User: A tyrosine sits in a loop of my target, D-cysteine desulfhydrase from Actinomycetota, and a 75-residue minibinder is designed against the surface around it. How do the two fit together?

Target: MIAPVSLGTWPTPLEAAPRLAARLGLAELWFKRDDLNGLGGGGNKIRKLQYTCAEALAVGATTVITSGAPQSNHARLTAAAAARLGLACVLVLDGPPPDDQRGNLLLDGLAGAEIVWGGHRPLAEVVAHEAETRSAYLIPFGGTSPASTQGYVDCGRELRAQVPDVEAAEVVVALGSGGTMAGLVRELGAERVIGVSVGAVPDPRATVAGLLVGEVEPDALRIDGSQVGAGYRTFTDAARAALETTARDEGVFLDPTYTGRAMAALLAGSFPHGDRVIFLHTGGLPGLFGHPQV

Starting binder: MKKVKLTEEELKEVYKEAKKAAKEAVDEYPSLTEEPDYSVVLHKLWDRGISGPVLSLPKIYLQLRKYIREEMEKR

A model of the two together, with the target as the first chain:
């Protein structure tokens, strides 16, 4: 097993949220602050990039390349990781260039990434061609890889050390591509982890079960689908209310796509849970400033 | 990335395993019209001992996506 490179400040904080806990009628609510790991504006992708970048360095890569949407947190954090490690970074971004450079896209530029716009072309073909032409190390779309799931096994181990009787608590996490939930389930057990789907994949249950490679039955996974709304790109009214409530109660800023939806599900009471909840803040705040419906 | 080189025999074996993993991922996926996520197939190949740097080769990346599409078309 390859040792990860260190790209953040670890462990990330576990912070009590007493006003929001009172609002929810919970005995305890904690934020696990993976948004505060320090690099590039923070977020969950740093944990997996520590393994992915270690792999790239081990084979002598001097350039990394990945793909994503213009407001991809994965793309932004790949650019920041590359900068920290002295690697060149190429981002193949979907669609035509937007009129303005906001949010994650602004940070991509600040980190010195070279942007290649995919236009109407199949993004996988563009990124593979650019990787070959540049002899760049290709990090797959979304940044999820087998080694990168270990980053959220590591997070689960941090939680075991930080939370008294973690076996009596439940983790609520935004469910995007599924790697974060998969790693937490592997470490903590399926009964301890609730994923809130954001509409990023067509079948989140099958996806997370597949990432676990038969270790967990799909029906054992706890997944809430109530917050997708009109689709992945929609800033729902419930997510907007969750951003306002969380900011006003605790001074914590959530994003419109991931953490906002996860909190909206918790506020709505849309899934059963116990009295001790850990809300995993996966980051994504730059996306608030770049969201087209903001 | 000069350090990630495969012989023709090694590449054929990777493609053989990739085709098997793509079929497994498609067979396990409930939708008849939507593809399983590419990352699921990566996890299956990793579990079979195919390393991350090999899975990051552009030609393997493209071929694996092609196998997934071919398996979907059989449904």

Model: That tyrosine is the target's Y137, which hydrogen-bonds to S56 in binder helix 3. Binder helix 4 lies against the target helix spanning A124 to A131, while binder helix 2 covers target P140, P146 and L211. Every structure and binding effect here is computed rather than measured, based on predicted complexes and an assessment of their interfaces.

User: What does D47->S do in the binder?

Model: Predicted binding is essentially unchanged. Aspartate and serine alike only graze target V213 from helix 2, so the charge seems to matter little. The starting design remains the running best.

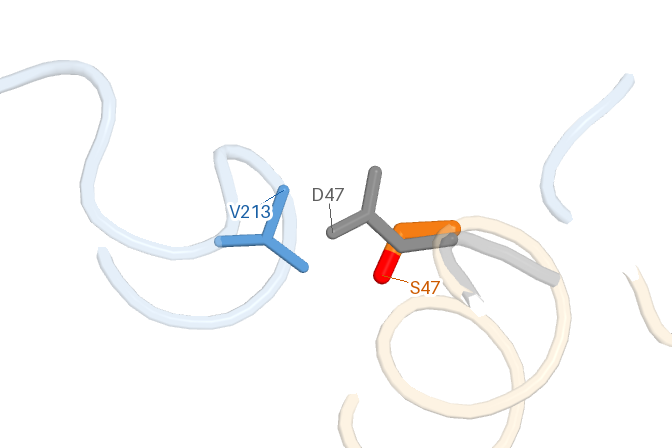
D47->S beside target V213, with the old side chain gray, the new one orange and target residues blue. Dashes in these pictures mark polar contacts in a single prediction; the description keeps to bonds found in a majority of the models.

User: And L62->W?

Model: This change is predicted to weaken binding and is dropped. The helix 4 leucine rests on target E125 and A128, as does the tryptophan. Nearby, binder P58 trades target A128 for E132, and binder Y61 picks up A128. The bulky ring may shift how the helices sit together.

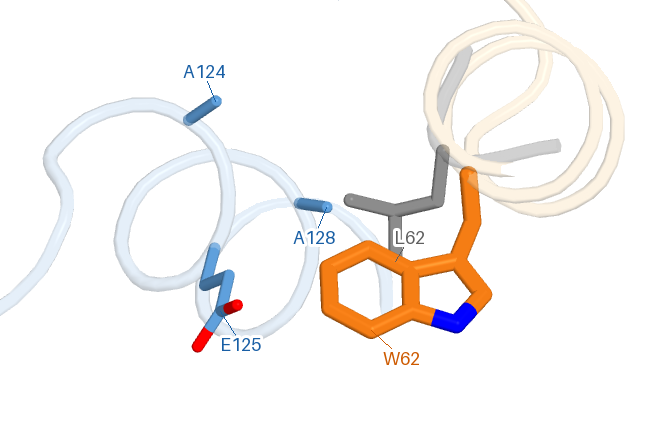
L62->W with target A124, E125 and A128.

User: How does P58->K fare?

Model: The modelled interaction gets far weaker, so proline stays. In helix 4 it fits against target A128 and A131, whereas the lysine mutant cannot be placed reliably. A compact, nonpolar ring plausibly suits those alanines better than a long, charged chain.

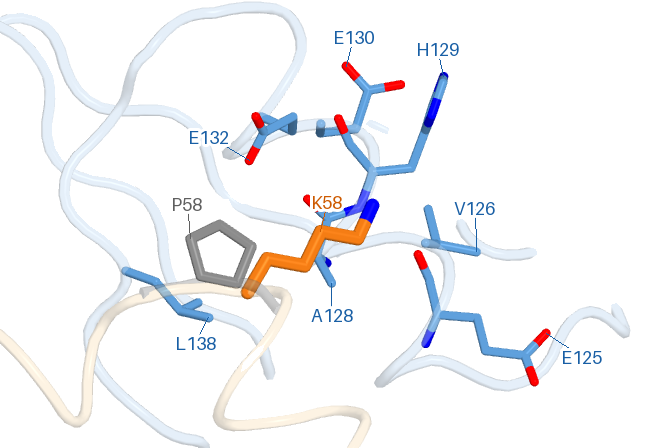
P58->K laid onto the earlier design's pose, near target A128, H129 and E132.

User: What about M1->N?

Model: Modelled binding holds level, and the change is not kept. At the binder's tip, methionine lies against target A61, S135, A136 and Y137. Asparagine retains A61 and S135 and hydrogen-bonds to target T62 and T63, as well as to their backbone and that of S135. These bonds may only offset the lost nonpolar contact and the cost of shedding water.

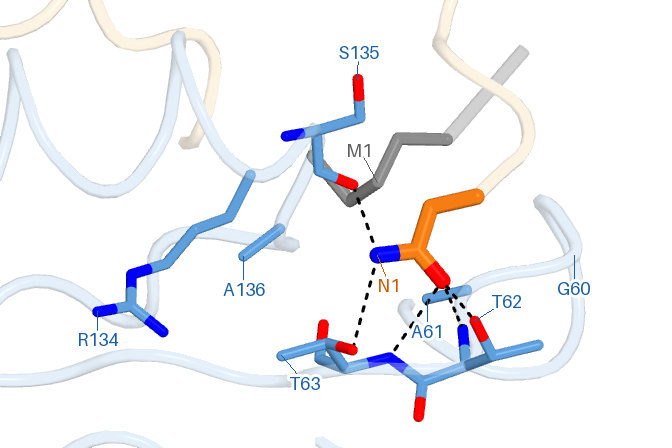
M1->N, with the old binder laid onto the new pose, near target A61, T62, T63 and S135.

User: Suppose Y29->D, W46->E and P53->K come together?

Model: They are predicted to diminish binding sharply, and none is kept. Binder Y29, in a loop, had touched target D203 and A206 and hydrogen-bonded to the D203 backbone. Binder W46 had met target P146, and binder P53 target E55 and V59. The mutant has no dependable placement. Replacing rings with charges may spoil the packing, but no single change can be blamed.

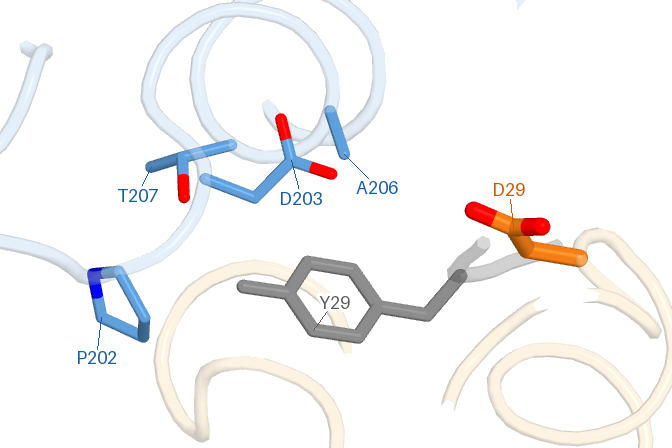
Y29->D with target P202, D203, A206 and T207.

User: What happens with L42->W, S56->V and Y61->N?

Model: Predicted binding is much weaker, so the running best stands. Originally, binder L42 sits on target P140, binder S56 bonds to target Y137 and the L138 backbone, and binder Y61 covers target A124, V127 and L138. Tryptophan adds bulk, valine lacks the hydroxyl, and asparagine gives up the aromatic surface. Any of these could contribute, and the mutant's contacts are too uncertain to tell.

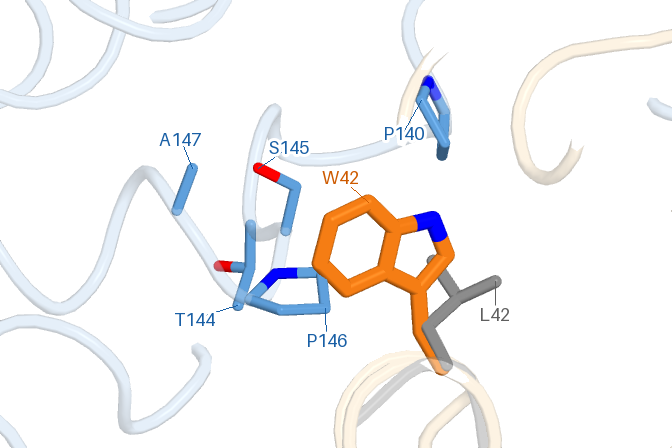
L42->W laid onto the earlier design's pose, near target P140, T144 and P146.

User: And S56->D alone?

Model: It is predicted to weaken binding greatly and is discarded. Serine's bonds to target Y137 and the L138 backbone give way to a complex with no clear arrangement. Aspartate is larger, charged and normally unable to donate a hydrogen bond, so this spot probably favors a small, neutral hydroxyl.

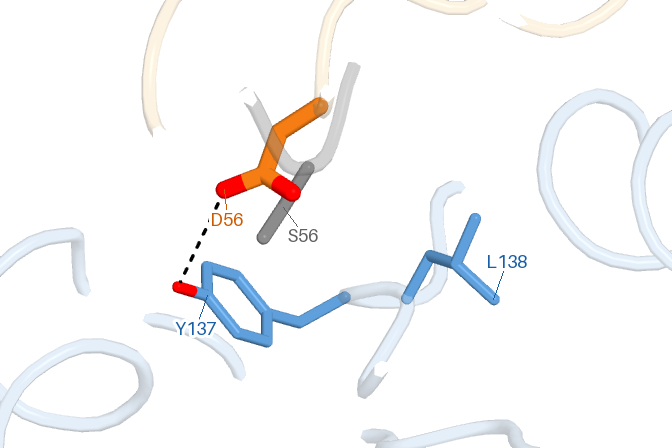
S56->D with target Y137 and L138.

User: What does P58->N give?

Model: A far weaker modelled interaction, so proline is retained. Asparagine still reaches target A128 but loses A131. Binder L62 also lets go of target E125, while binder M1 gains target V59. Since neutral asparagine fares badly just as lysine does, proline's shape and rigidity are the likelier explanation than charge alone.

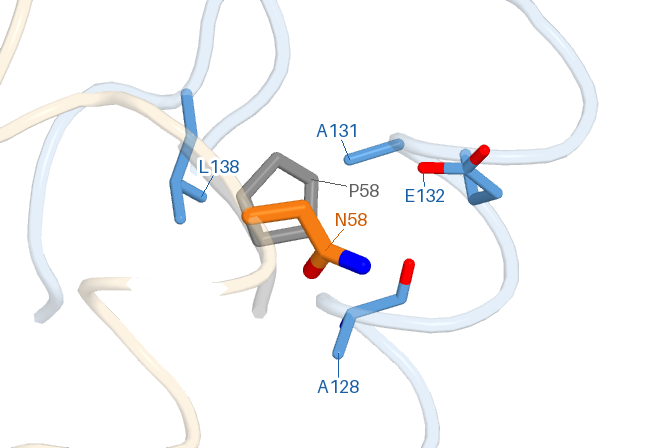
P58->N with target A128, A131, E132 and L138.

User: How about P53->A?

Model: This mutant is predicted to diminish binding and is set aside. The helix 3 proline presses against target E55 and V59, whereas alanine only skims them and target Y137. Binder P58 gains target E132, apparently too little to make up for the looser fit.

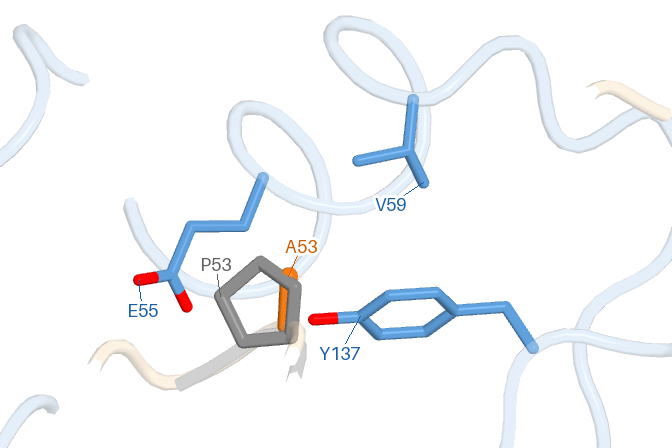
P53->A with target E55, V59 and Y137.

User: What of Y38->E, S39->K and L42->K?

Model: The modelled interaction becomes much weaker, leaving the starting design as the running best. In helix 2, Y38 and L42 had leaned on target P140, and S39 on target T144. The mutant's position is unresolved. Charged groups may suit this uncharged loop poorly, though their separate effects are unknown.

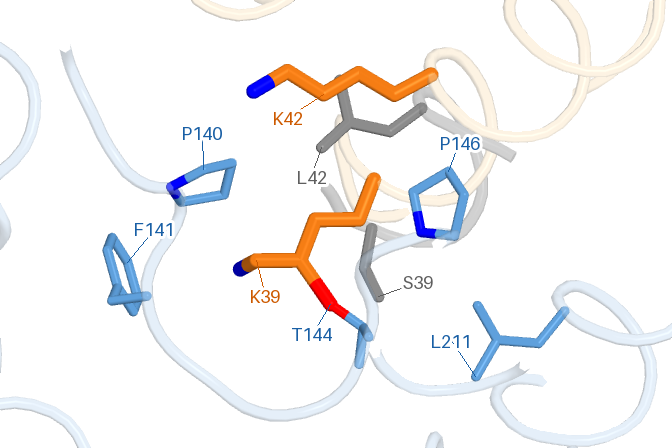
S39->K and L42->K with target P140, F141, T144, P146 and L211.

User: And K3->R with P58->R and Y61->H?

Model: Together they are predicted to weaken binding severely, so all are dropped. Binder K3 had only brushed target V59, while binder P58 and Y61 lay along the target helix from A124 to A131. No trustworthy new contacts emerge. Losing the proline could be enough, given the earlier mutants, but this one does not isolate it.

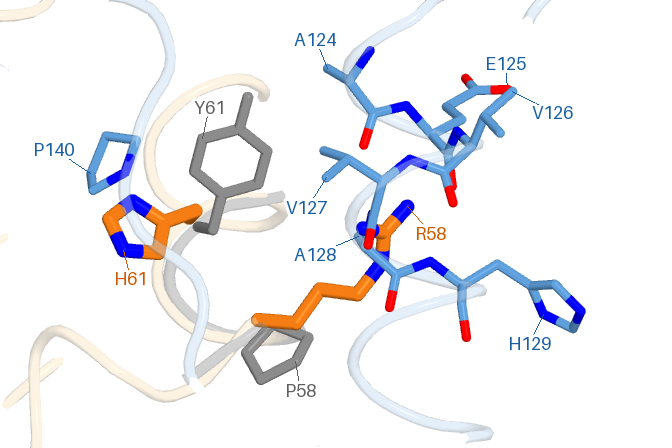
P58->R and Y61->H laid onto the earlier design's pose, near target A124, V127 and A128.

User: What does H43->F do?

Model: It is predicted to boost binding, and the mutant becomes the running best. The helix 2 histidine touched target S145, P146 and L211 and hydrogen-bonded to T149. Phenylalanine keeps those neighbors and replaces the bond with packing against T149, suggesting that this patch prefers a nonpolar ring.

Other contacts shift too. Binder S31 now meets and hydrogen-bonds to target D203, and binder Y29 moves its packing from target D203 to G210. Binder P30 and E34 lose target A206 and P202, respectively.

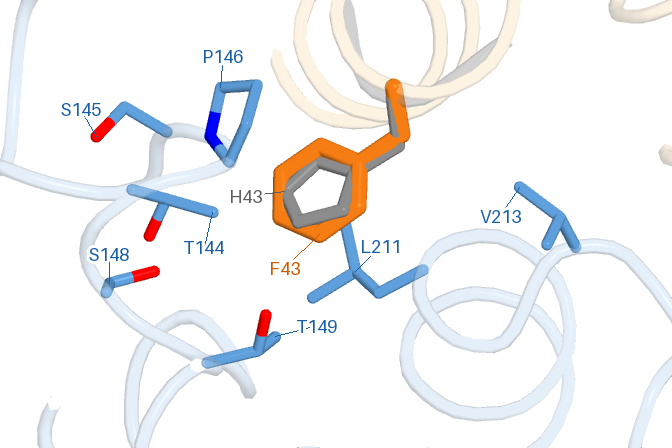
H43->F with target S145, P146, T149 and L211.

User: On that background, what about S31->T, W46->S and L64->I?

Model: The modelled interaction gets stronger, and all three join F43 in the running best. In the binder loop, threonine preserves serine's contact and hydrogen bond with target D203. In helix 2, tryptophan had touched the target's M1 and P146, and serine keeps only P146. Neither residue at position 64, in helix 4, makes lasting contact with the target.

Binder L42 gains target P146, and binder F43 gains target T144. Removing the tryptophan may let helix 2 settle closer, but the credit belongs to the set.

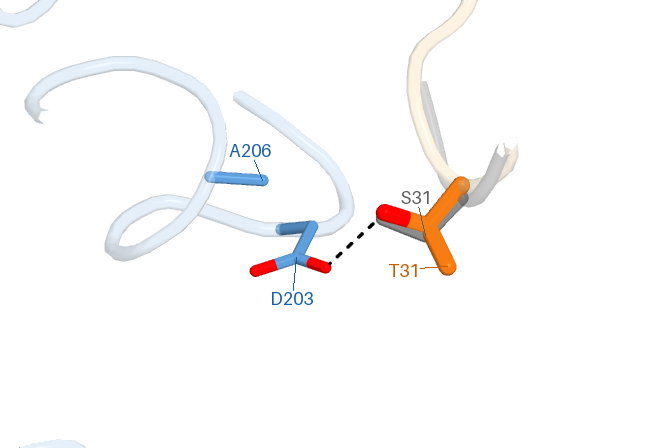
S31->T with target D203 and A206.

User: How does T31->H compare?

Model: Predicted binding is about the same, so threonine stays. Histidine loses the hydrogen bond to target D203 and makes only glancing contact with it and target P202. That bond therefore looks dispensable.

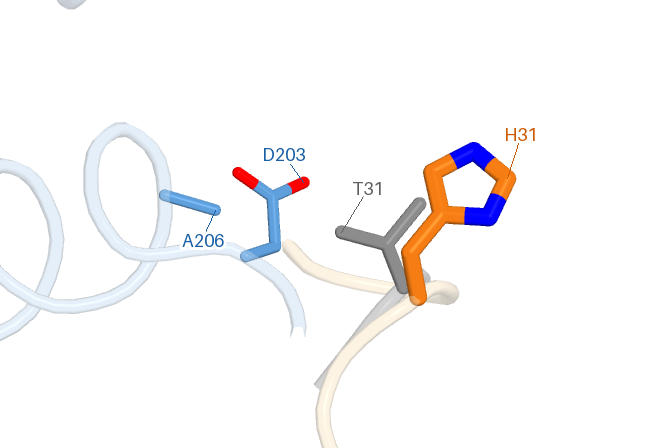
T31->H with target D203 and A206.

User: And K2->Y, K3->L and K44->R?

Model: They leave the modelled interaction much as it was and are not carried forward. In the binder's opening loop, position 2 exchanges faint contact with target V59 and G60 for faint contact with E132. Where K3 grazed target V59, leucine nestles against V59, A61 and Y137. Position 44, in helix 2, hardly reaches target V213 either way, and the backbone of binder M1 gains a hydrogen bond to target S135. The contacts do not explain why these additions bring no gain.

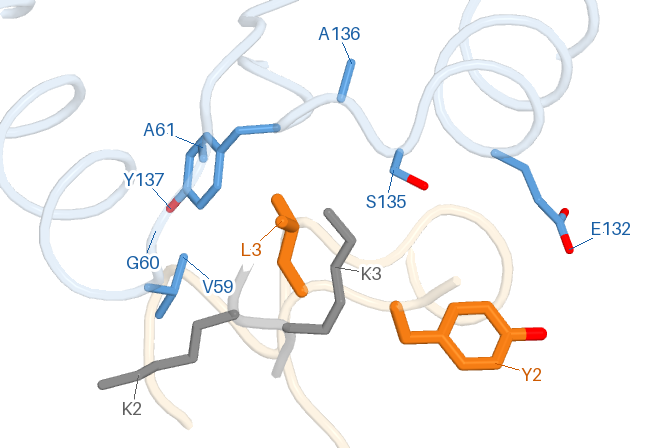
K3->L and K2->Y with target V59, G60, A61, E132 and Y137.

User: Which design is best overall?

Model: The one carrying H43->F, S31->T, W46->S and L64->I. These changes are predicted to strengthen binding over the start, and the interface is modelled with confidence.

Final binder: MKKVKLTEEELKEVYKEAKKAAKEAVDEYPTLTEEPDYSVVLFKLSDRGISGPVLSLPKIYLQIRKYIREEMEKR

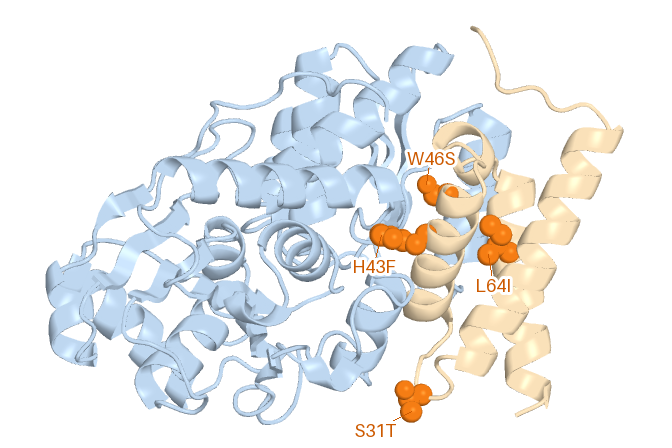
The whole final complex, with the target pale blue, the binder pale orange and side chains that differ from the start as orange spheres.

User: So what does this target want from a binder?

Model: The predictions favor a small hydroxyl at binder position 56 for target Y137 and the L138 backbone, proline at 53 against target E55 and V59, and proline at 58 against target A128 and A131. They prefer a nonpolar ring at 43, beside target P146, T149 and L211, and leucine over tryptophan at 62.

Evidence from combined changes is less certain, but supports keeping binder Y29, Y38, L42 and Y61, and adopting T31, S46 and I64 together. Extra contacts at the binder's N-terminus bring no predicted benefit. The models argue against aspartate at 56, against replacing either interface proline, and against loading the face of helix 2 with charges where it meets target P140 and T144.